Interviewer: What is the target?

Designer: A DprA winged helix domain-containing protein from a Thermoprotei archaeon, possibly just one domain of it.

Interviewer: And the site?

Designer: Mainly the helical stretch from E41 to M49 and loop residues E50 and Y51, with P4, L5 and K68 nearby. All structures and effects of sequence changes here are computed, not measured.

Interviewer: The target sequence is: MIDPLKLLNTLHSLSAVDEARAVSLNQLSRILGVDPRELEEPLHILHAMEYVIIKGTRVYLSELGILKISSTFC

The starting binder, a nanobody, is: QVQLQESGGGLVQPGGSLRLSCAASGRTEGLLVMSWFRQAPGKEREFVAVANLNSDRIFYADSVQGRFTVSRDDAKNTVYLQMNSLKPEDTAVYYCAIMGDTPSGGFYTYWGQGTQVTVSS

Backbone model:
């Protein structure tokens, strides 16, 4: 299982910070080296927390997600 | 510290229903979501559902969508999993988990001990 925090960090490193820069689930699974099924859990958790936005098969950080990640770099 | 108490598991016939409860006690500040997971013997743990504790956001795994429903009783700090149209493949130990933010920007997770659900064929 992928740690939800690792998934947030990955989205941030890819600059997936708005809809135009959203990344696909296939791209995320390739970058993380995991089966796409392993993304279901962390994505649903982060989506429920309102840290990510899901549009079809593409995902990007919400404003809250960006703030969450920014707090980890201070 | 948060303590989780699961209840409501049991033996049920195919097509039957059960309602699981997960009661949280202790310090609940900063908690964001409560999740249900399940694990059948010899299988990997499977995500079932997640509910935001501060809004009406609830999401389900595809395998249970339309059959399972999550609800909340905020006064009791309790989340319920209503399981309908149960099938033998739903047989598993069901776990609840609660997650929140750490001050350092990570996440913490507290797990329940699990409750057995058996759907006899």
């Amino acid at each position: 299982m992928i740690d939800p925090l690792k998934l947030l960090n990955t989205l941030h490193s890819l600059s997936a910070v708005d809809e135009a820069r959203a990344v696909s689930l296939n791209q995320l699974s390739r970058i993380l080296g995991v089966d796409p099924r392993e993304l279901e859990e962390p994505l649903h958790i982060l989506h429920a927390m309102e840290y990510v936005i899901i549009k079809g098969t593409r995902v990007y950080l919400s404003e809250l997600g960006i703030l969450k990640i920014s707090s980890t770099f201070c | 510290q948060v303590q989780l108490q699961e209840s409501g598991g049991g033996l049920v016939q195919p097509g039957g229903s059960l309602r699981l409860s997960c009661a949280a006690s202790g310090r609940t500040e900063g908690l964001l979501v409560m999740s249900w997971f399940r694990q059948a013997p010899g299988k990997e743990r499977e995500f079932v559902a997640v509910a935001n504790l501060n809004s009406d956001r609830i999401f389900y795994a595809d395998s249970v969508q339309g059959r399972f429903t999550v609800s909340r009783d905020d006064a009791k700090n309790t989340v319920y999993l209503q399981m309908n149209s149960l099938k033998p493949e739903d047989t598993a130990v069901y776990y609840c988990a609660i997650m929140g933010d750490t001050p350092s920007g990570g996440f913490y997770t507290y797990w329940g001990q699990g409750t057995q659900v058996t759907v006899s064929s």

Numbering is sequential along each chain. Changed residues are the binder's, and the residues they touch are the target's.

Take R to A at position 57 and G to I at position 105. R57 hydrogen-bonds to H47 and touches E50; the G105 backbone bonds to K68. What happens to binding?

Designer: It likely drops sharply, and no reliable pose emerges. Alanine cannot replace arginine's bonds, and isoleucine may strain the glycine-rich CDR3.

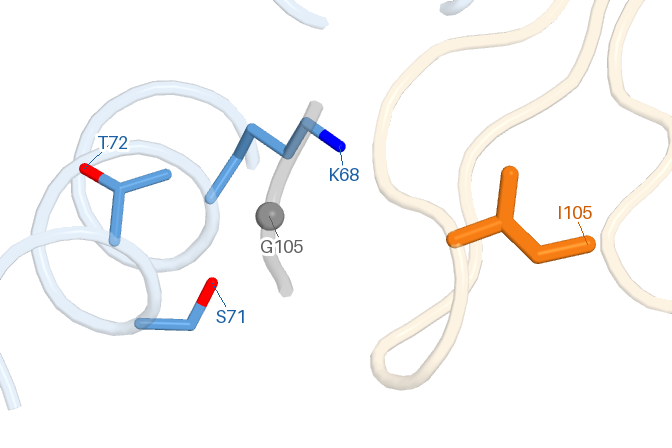
G to I at position 105 on the parent's pose near K68, S71 and T72, with the old side chain gray, the new orange and the target blue. Each close-up shows one of several predicted models, with close polar atoms joined by dashes; some don't hold up in repeat predictions, and the text doesn't count them.

Interviewer: Try N to R at position 54, M to I at position 99 and D to S at position 101. N54 has no steady contact, M99 rests on I45 and M49, and D101 bonds to Y51 and salt-bridges K68. Is binding damaged?

Designer: Badly, the prediction says, leaving no dependable pose. Losing the charge opposite K68 is one plausible cause.

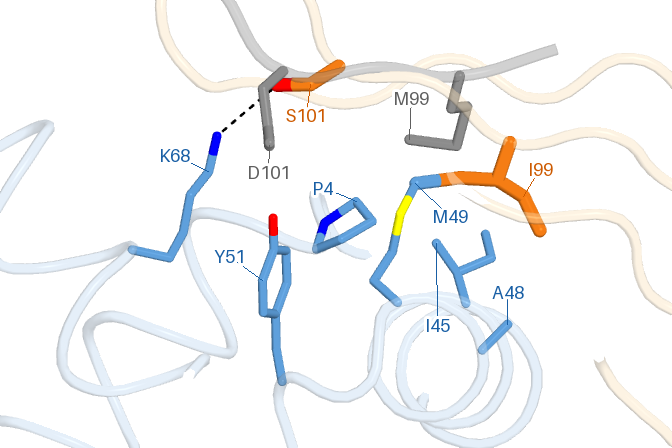
Changes at 99 and 101 near I45, M49, Y51 and K68.

Interviewer: What would you expect from L to Y at position 32, where leucine touches M49 and Y51, with N to R at position 54?

Designer: Stronger binding, probably, so this mutant becomes the parent. Y32 keeps M49 and adds a hydrogen bond to Y51, the likeliest gain, since R54 finds no steady partner.

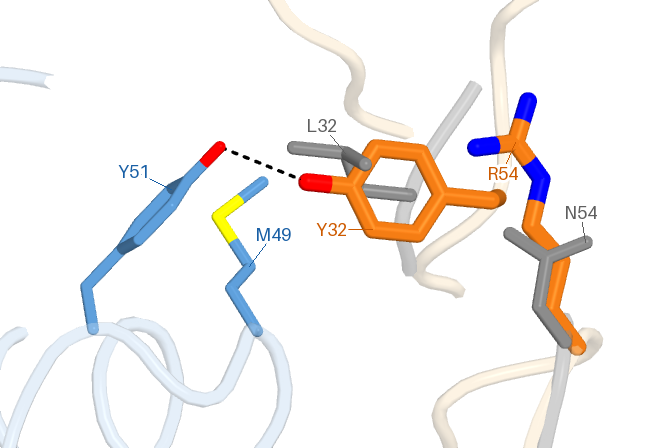
Changes at 32 and 54 beside M49 and Y51.

Interviewer: Consider R to N at position 57, G to I at position 106 and F to Y at position 107. R57 holds H47, the G106 backbone bonds to K68, and F107 nestles among P4, L5, M49 and Y51. Stronger or weaker?

Designer: Predicted weaker. N57 only grazes the target, and I106 takes over part of the patch that Y107 vacates. That largely nonpolar patch may disfavor a hydroxyl.

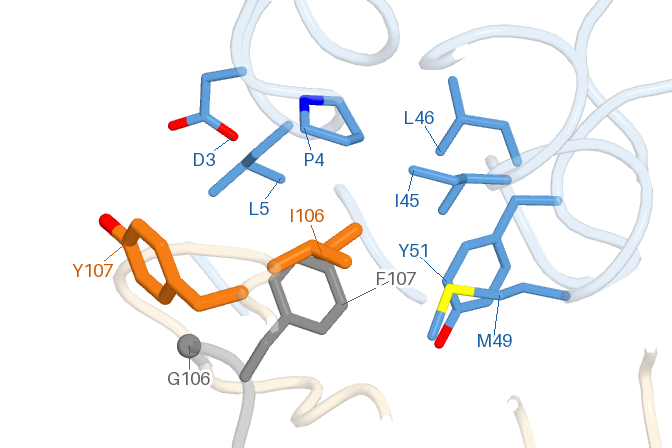
Changes at 106 and 107 on the mutant's pose near P4, M49 and Y51.

Interviewer: Now S to D at position 35, G to N at position 100 and G to S at position 106. The first two brush I45 and M49, respectively; G106 bonds to K68. Is affinity gained or lost?

Designer: Neither; predicted affinity holds, and the parent stays. D35 gains packing on I45 but approaches the like-charged E41, and S106 loses the K68 bond, so the effects may cancel.

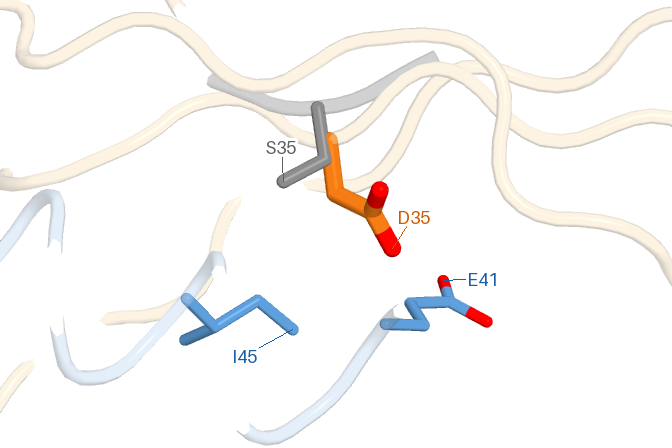
S to D at position 35 beside E41 and I45.

Interviewer: Do E to S at position 29, F to N at position 59 and S to D at position 104 make a better binder? E29 has no steady partner, F59 lies against H47 and A48, and S104 skims S71 and T72.

Designer: Yes, by prediction, and all three carry forward. N59 hydrogen-bonds to H47 and the H44 backbone, suggesting that an amide suits this polar spot. The other two gain no contacts.

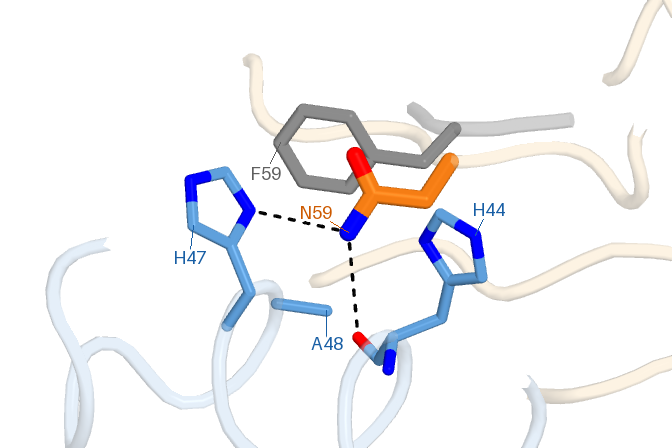
F to N at position 59 near H44, H47 and A48.

Interviewer: What happens with V to P at position 50, R to I at position 57 and G to D at position 106? V50 touches H44 and A48, R57 bonds to the H47 backbone, and G106 to K68.

Designer: Binding likely falls steeply, with no trustworthy pose. Proline may distort the binder's strand, and isoleucine's side chain cannot hydrogen-bond.

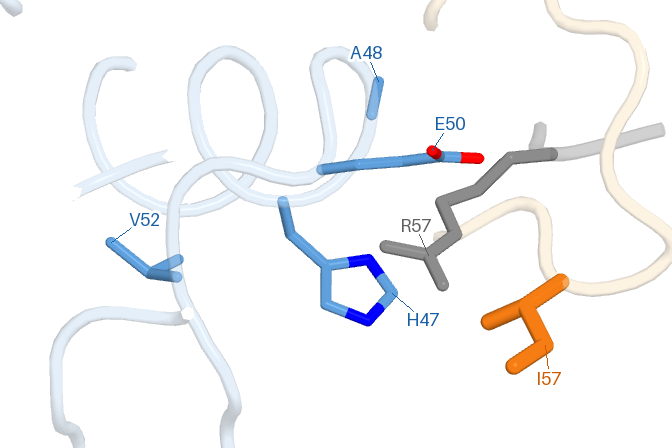
R to I at position 57 on the parent's pose near H47, A48 and E50.

Interviewer: Assess V to A at position 33, F to L at position 107 and Y to D at position 108. V33 touches M49, F107 spans its patch and K68, and Y108 has no steady contact. Does binding suffer?

Designer: No, modelled binding improves, making this the parent. A33 reaches A48 as well as M49, L107 keeps the patch without K68, and R54 bonds to the M49 backbone. Smaller side chains may allow closer seating.

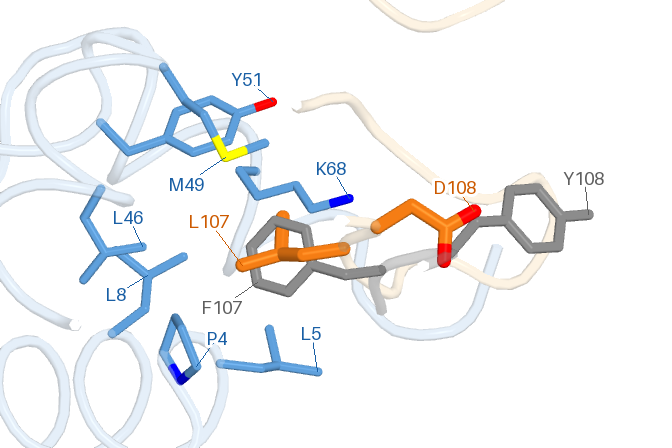
Changes at 107 and 108 near P4, L5, M49 and Y51.

Interviewer: What would you expect from D to G at position 56, which has no steady partner, and D to S at position 101, which holds Y51 and K68?

Designer: Expect much weaker binding, in a different pose. S101 loses both partners, suggesting that the carboxylate anchors CDR3.

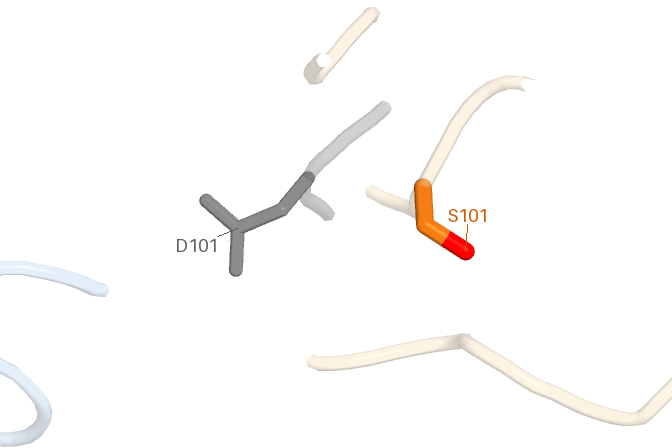
D to S at position 101 on the mutant's pose, with no target residue close enough to draw.

Interviewer: Take Y to I at position 32, R to I at position 54 and L to V at position 107. Y32 and R54 both engage M49 and Y51; L107 occupies its patch. Stronger or weaker?

Designer: Far weaker in the prediction, with no convincing pose. The isoleucines give up side-chain hydrogen bonds, and valine may be too short for the patch.

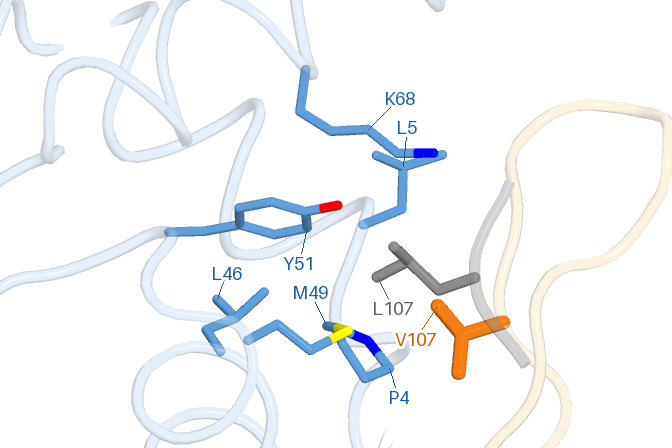
L to V at position 107 near P4, L5, M49 and Y51.

Interviewer: Now L to Y at position 31, M to R at position 34 and D to G at position 56, none steadily touching the target. Is affinity gained or lost?

Designer: It gains predicted affinity, and this becomes the parent. The new residues make no steady contacts either; binder E44 newly touches target R37, but the cause is unclear. Tolerance of G56 here points to S101 as the earlier pair's problem.

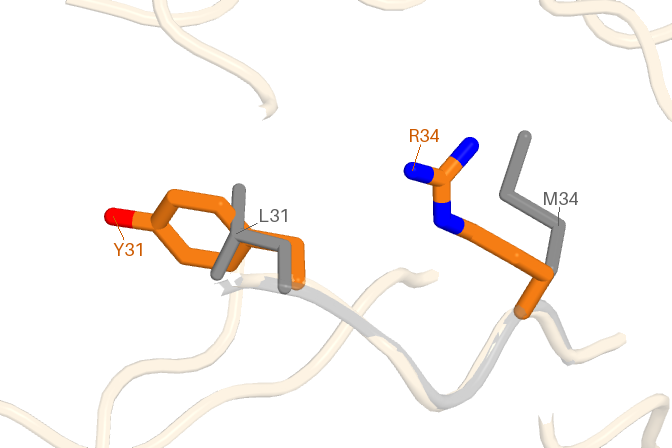
Changes at 31 and 34, with no target residue close enough to draw.

Interviewer: Do A to W at position 33, which sits on A48 and M49, and L to M at position 107, on its patch, make a better binder?

Designer: No, a much worse one, as modelled. M107 keeps the patch, but the pose shifts, W33 leaves A48, and Y32 loses its contacts. Tryptophan is probably too bulky here.

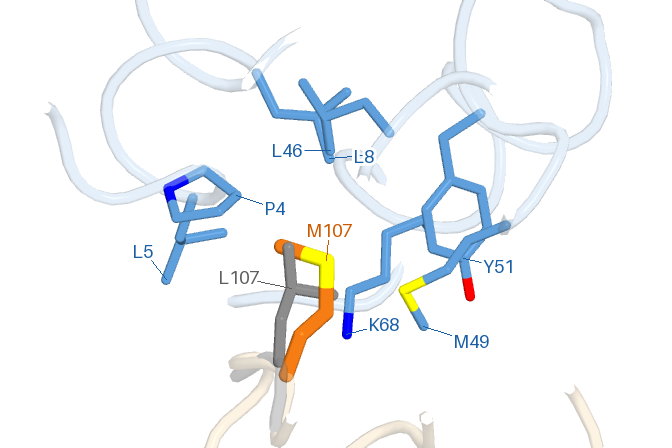
L to M at position 107 near P4, L5, L46, M49 and Y51.

Interviewer: What happens with R to K at position 57, M to W at position 99 and L to S at position 107? R57 now salt-bridges E50, M99 covers I45, A48 and M49, and L107 fills its patch.

Designer: Binding likely plunges. The pose shifts, K57 lacks the salt bridge, and W99 moves into the patch that S107 mostly abandons. Serine seems too small and polar for it.

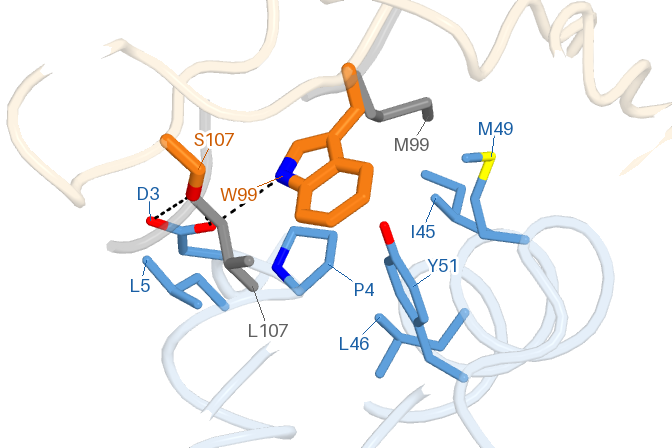
Changes at 99 and 107 on the mutant's pose near D3, P4, L5 and M49.

Interviewer: Assess Y to M at position 32, N to K at position 52 and D to E at position 101. Y32 and D101 bond to Y51, D101 also to K68, and N52 to the A48 backbone. Is binding damaged?

Designer: Yes, predicted binding suffers. E101 keeps both partners, but M32 loses the Y51 bond and K52 trades A48 for H47, which may explain the decline.

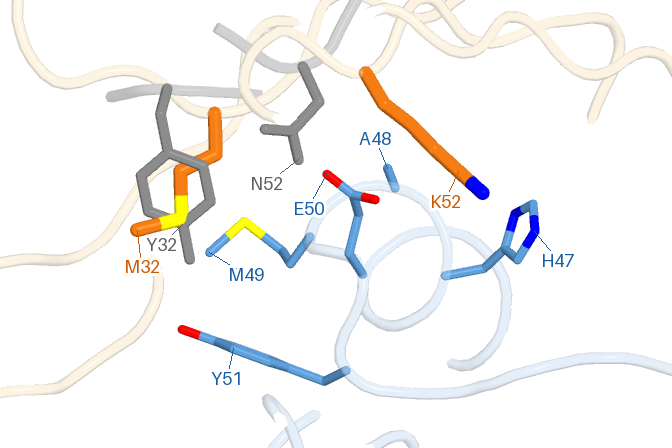
Changes at 32 and 52 near H47, A48, M49 and Y51.

Interviewer: What would you expect from S to T at position 55, M to I at position 99 and L to F at position 107? S55 bonds to E50, while 99 and 107 both press on M49 and its surroundings.

Designer: Much weaker binding, probably. T55 keeps its bond and F107 touches more residues, but I99 loses A48, and binder Y32 and A33 come off M49. Extra packing in one place may pry another loose.

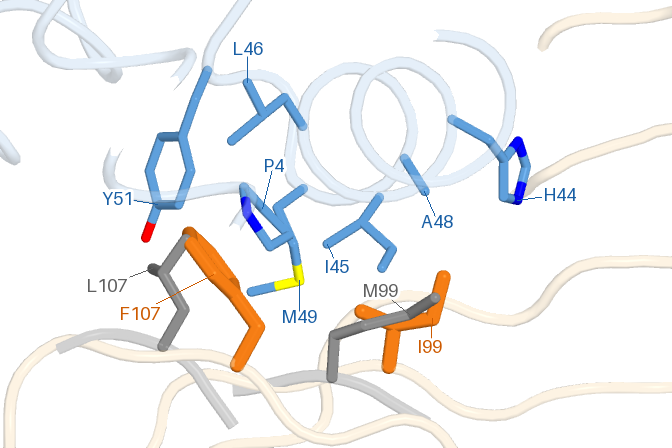
Changes at 99 and 107 near I45, A48, M49 and Y51.

Interviewer: Try V to A at position 50, N to D at position 59 and G to L at position 100, which touch A48, H47 and, faintly, M49. Stronger or weaker?

Designer: Computed to be weaker. A50 and D59 keep their partners and L100 finds none, while Y32 loses its Y51 bond. The local contacts do not explain why.

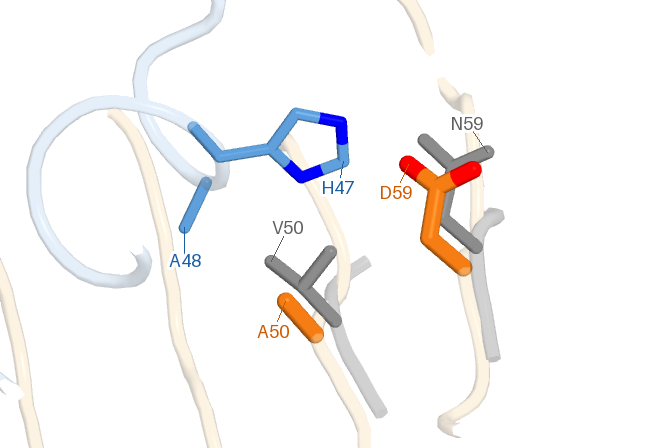
Changes at 50 and 59 beside H47 and A48.

Interviewer: Now N to Y at position 52, S to K at position 55 and G to W at position 106, which bond to A48, E50 and K68, respectively. Is affinity gained or lost?

Designer: Predicted affinity falls heavily, and no pose is credible. Three larger side chains may crowd these close contacts.

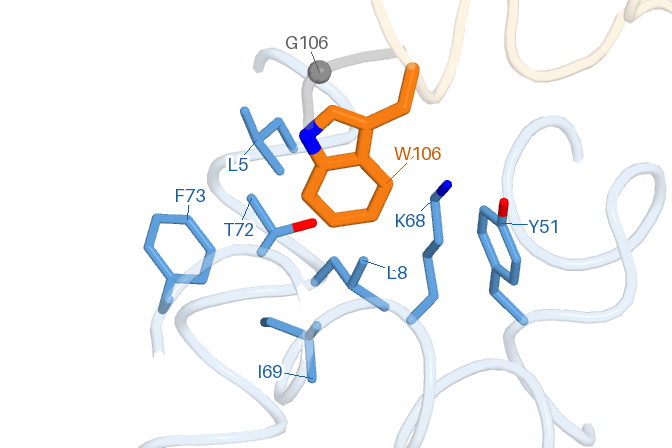
G to W at position 106 near L5, Y51, K68 and T72.

Interviewer: Do N to H at position 52, D to Y at position 101 and L to Y at position 107 make a better binder? These hold A48, the Y51 and K68 pair, and the nonpolar patch.

Designer: No, the prediction is far worse, without a reliable pose. Removing the salt bridge and putting a hydroxyl in the patch could both contribute.

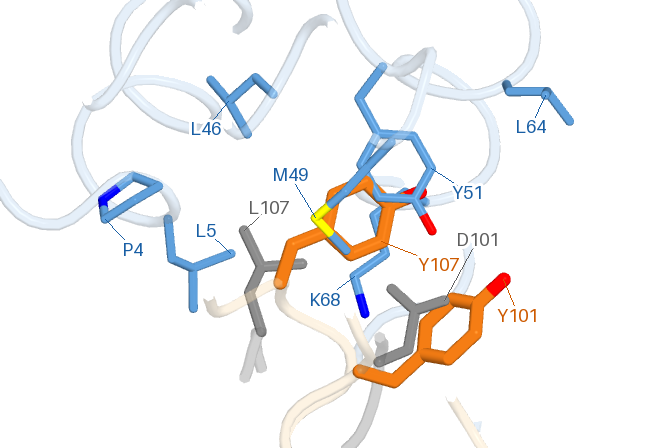
Changes at 101 and 107 on the parent's pose near M49, Y51 and K68.

Interviewer: What happens with A to S at position 33, D to S at position 101 and L to F at position 107? A33 touches A48 and M49, D101 holds Y51 and K68, and L107 fills its patch.

Designer: Binding likely drops greatly. In a different pose, S33 and F107 meet H44, and S101 has no steady partner, again suggesting a lost anchor.

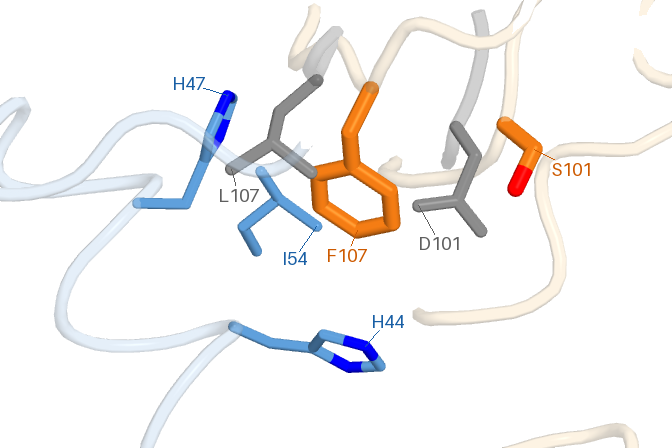
Changes at 101 and 107 on the mutant's pose near H44, H47 and I54.

Interviewer: Which design comes out best?

Designer: The parent that last gained Y31, R34 and G56. It is predicted to bind far better than the start, with a confidently modelled interface.

Its sequence is: QVQLQESGGGLVQPGGSLRLSCAASGRTSGYYARSWFRQAPGKEREFVAVANLRSGRINYADSVQGRFTVSRDDAKNTVYLQMNSLKPEDTAVYYCAIMGDTPDGGLDTYWGQGTQVTVSS

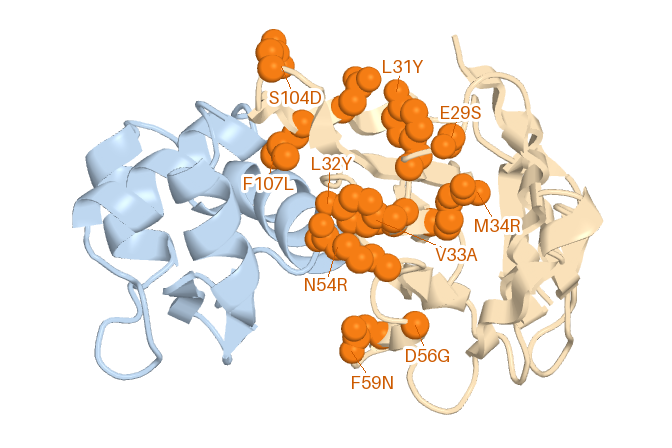
The final complex, with the target pale blue, the binder pale orange and changed side chains as orange spheres.

Interviewer: What does this target want from a binder?

Designer: The predictions favor nonpolar cover around target A48 and M49: small A33, flexible M99 and V50, with L107 reaching P4 and L5. Around that core they favor an acid at 101 for K68 and Y51, Y32 bonding to Y51, N52 and R54 bonding to the target backbone, S55 and R57 facing E50, and N59 beside H47. Glycines at 105 and 106 offer their backbones to K68.

They argue against removing the charge at 101, bulk at 33 and polar side chains at 107. Because the changes come in groups, each single-position preference remains an inference.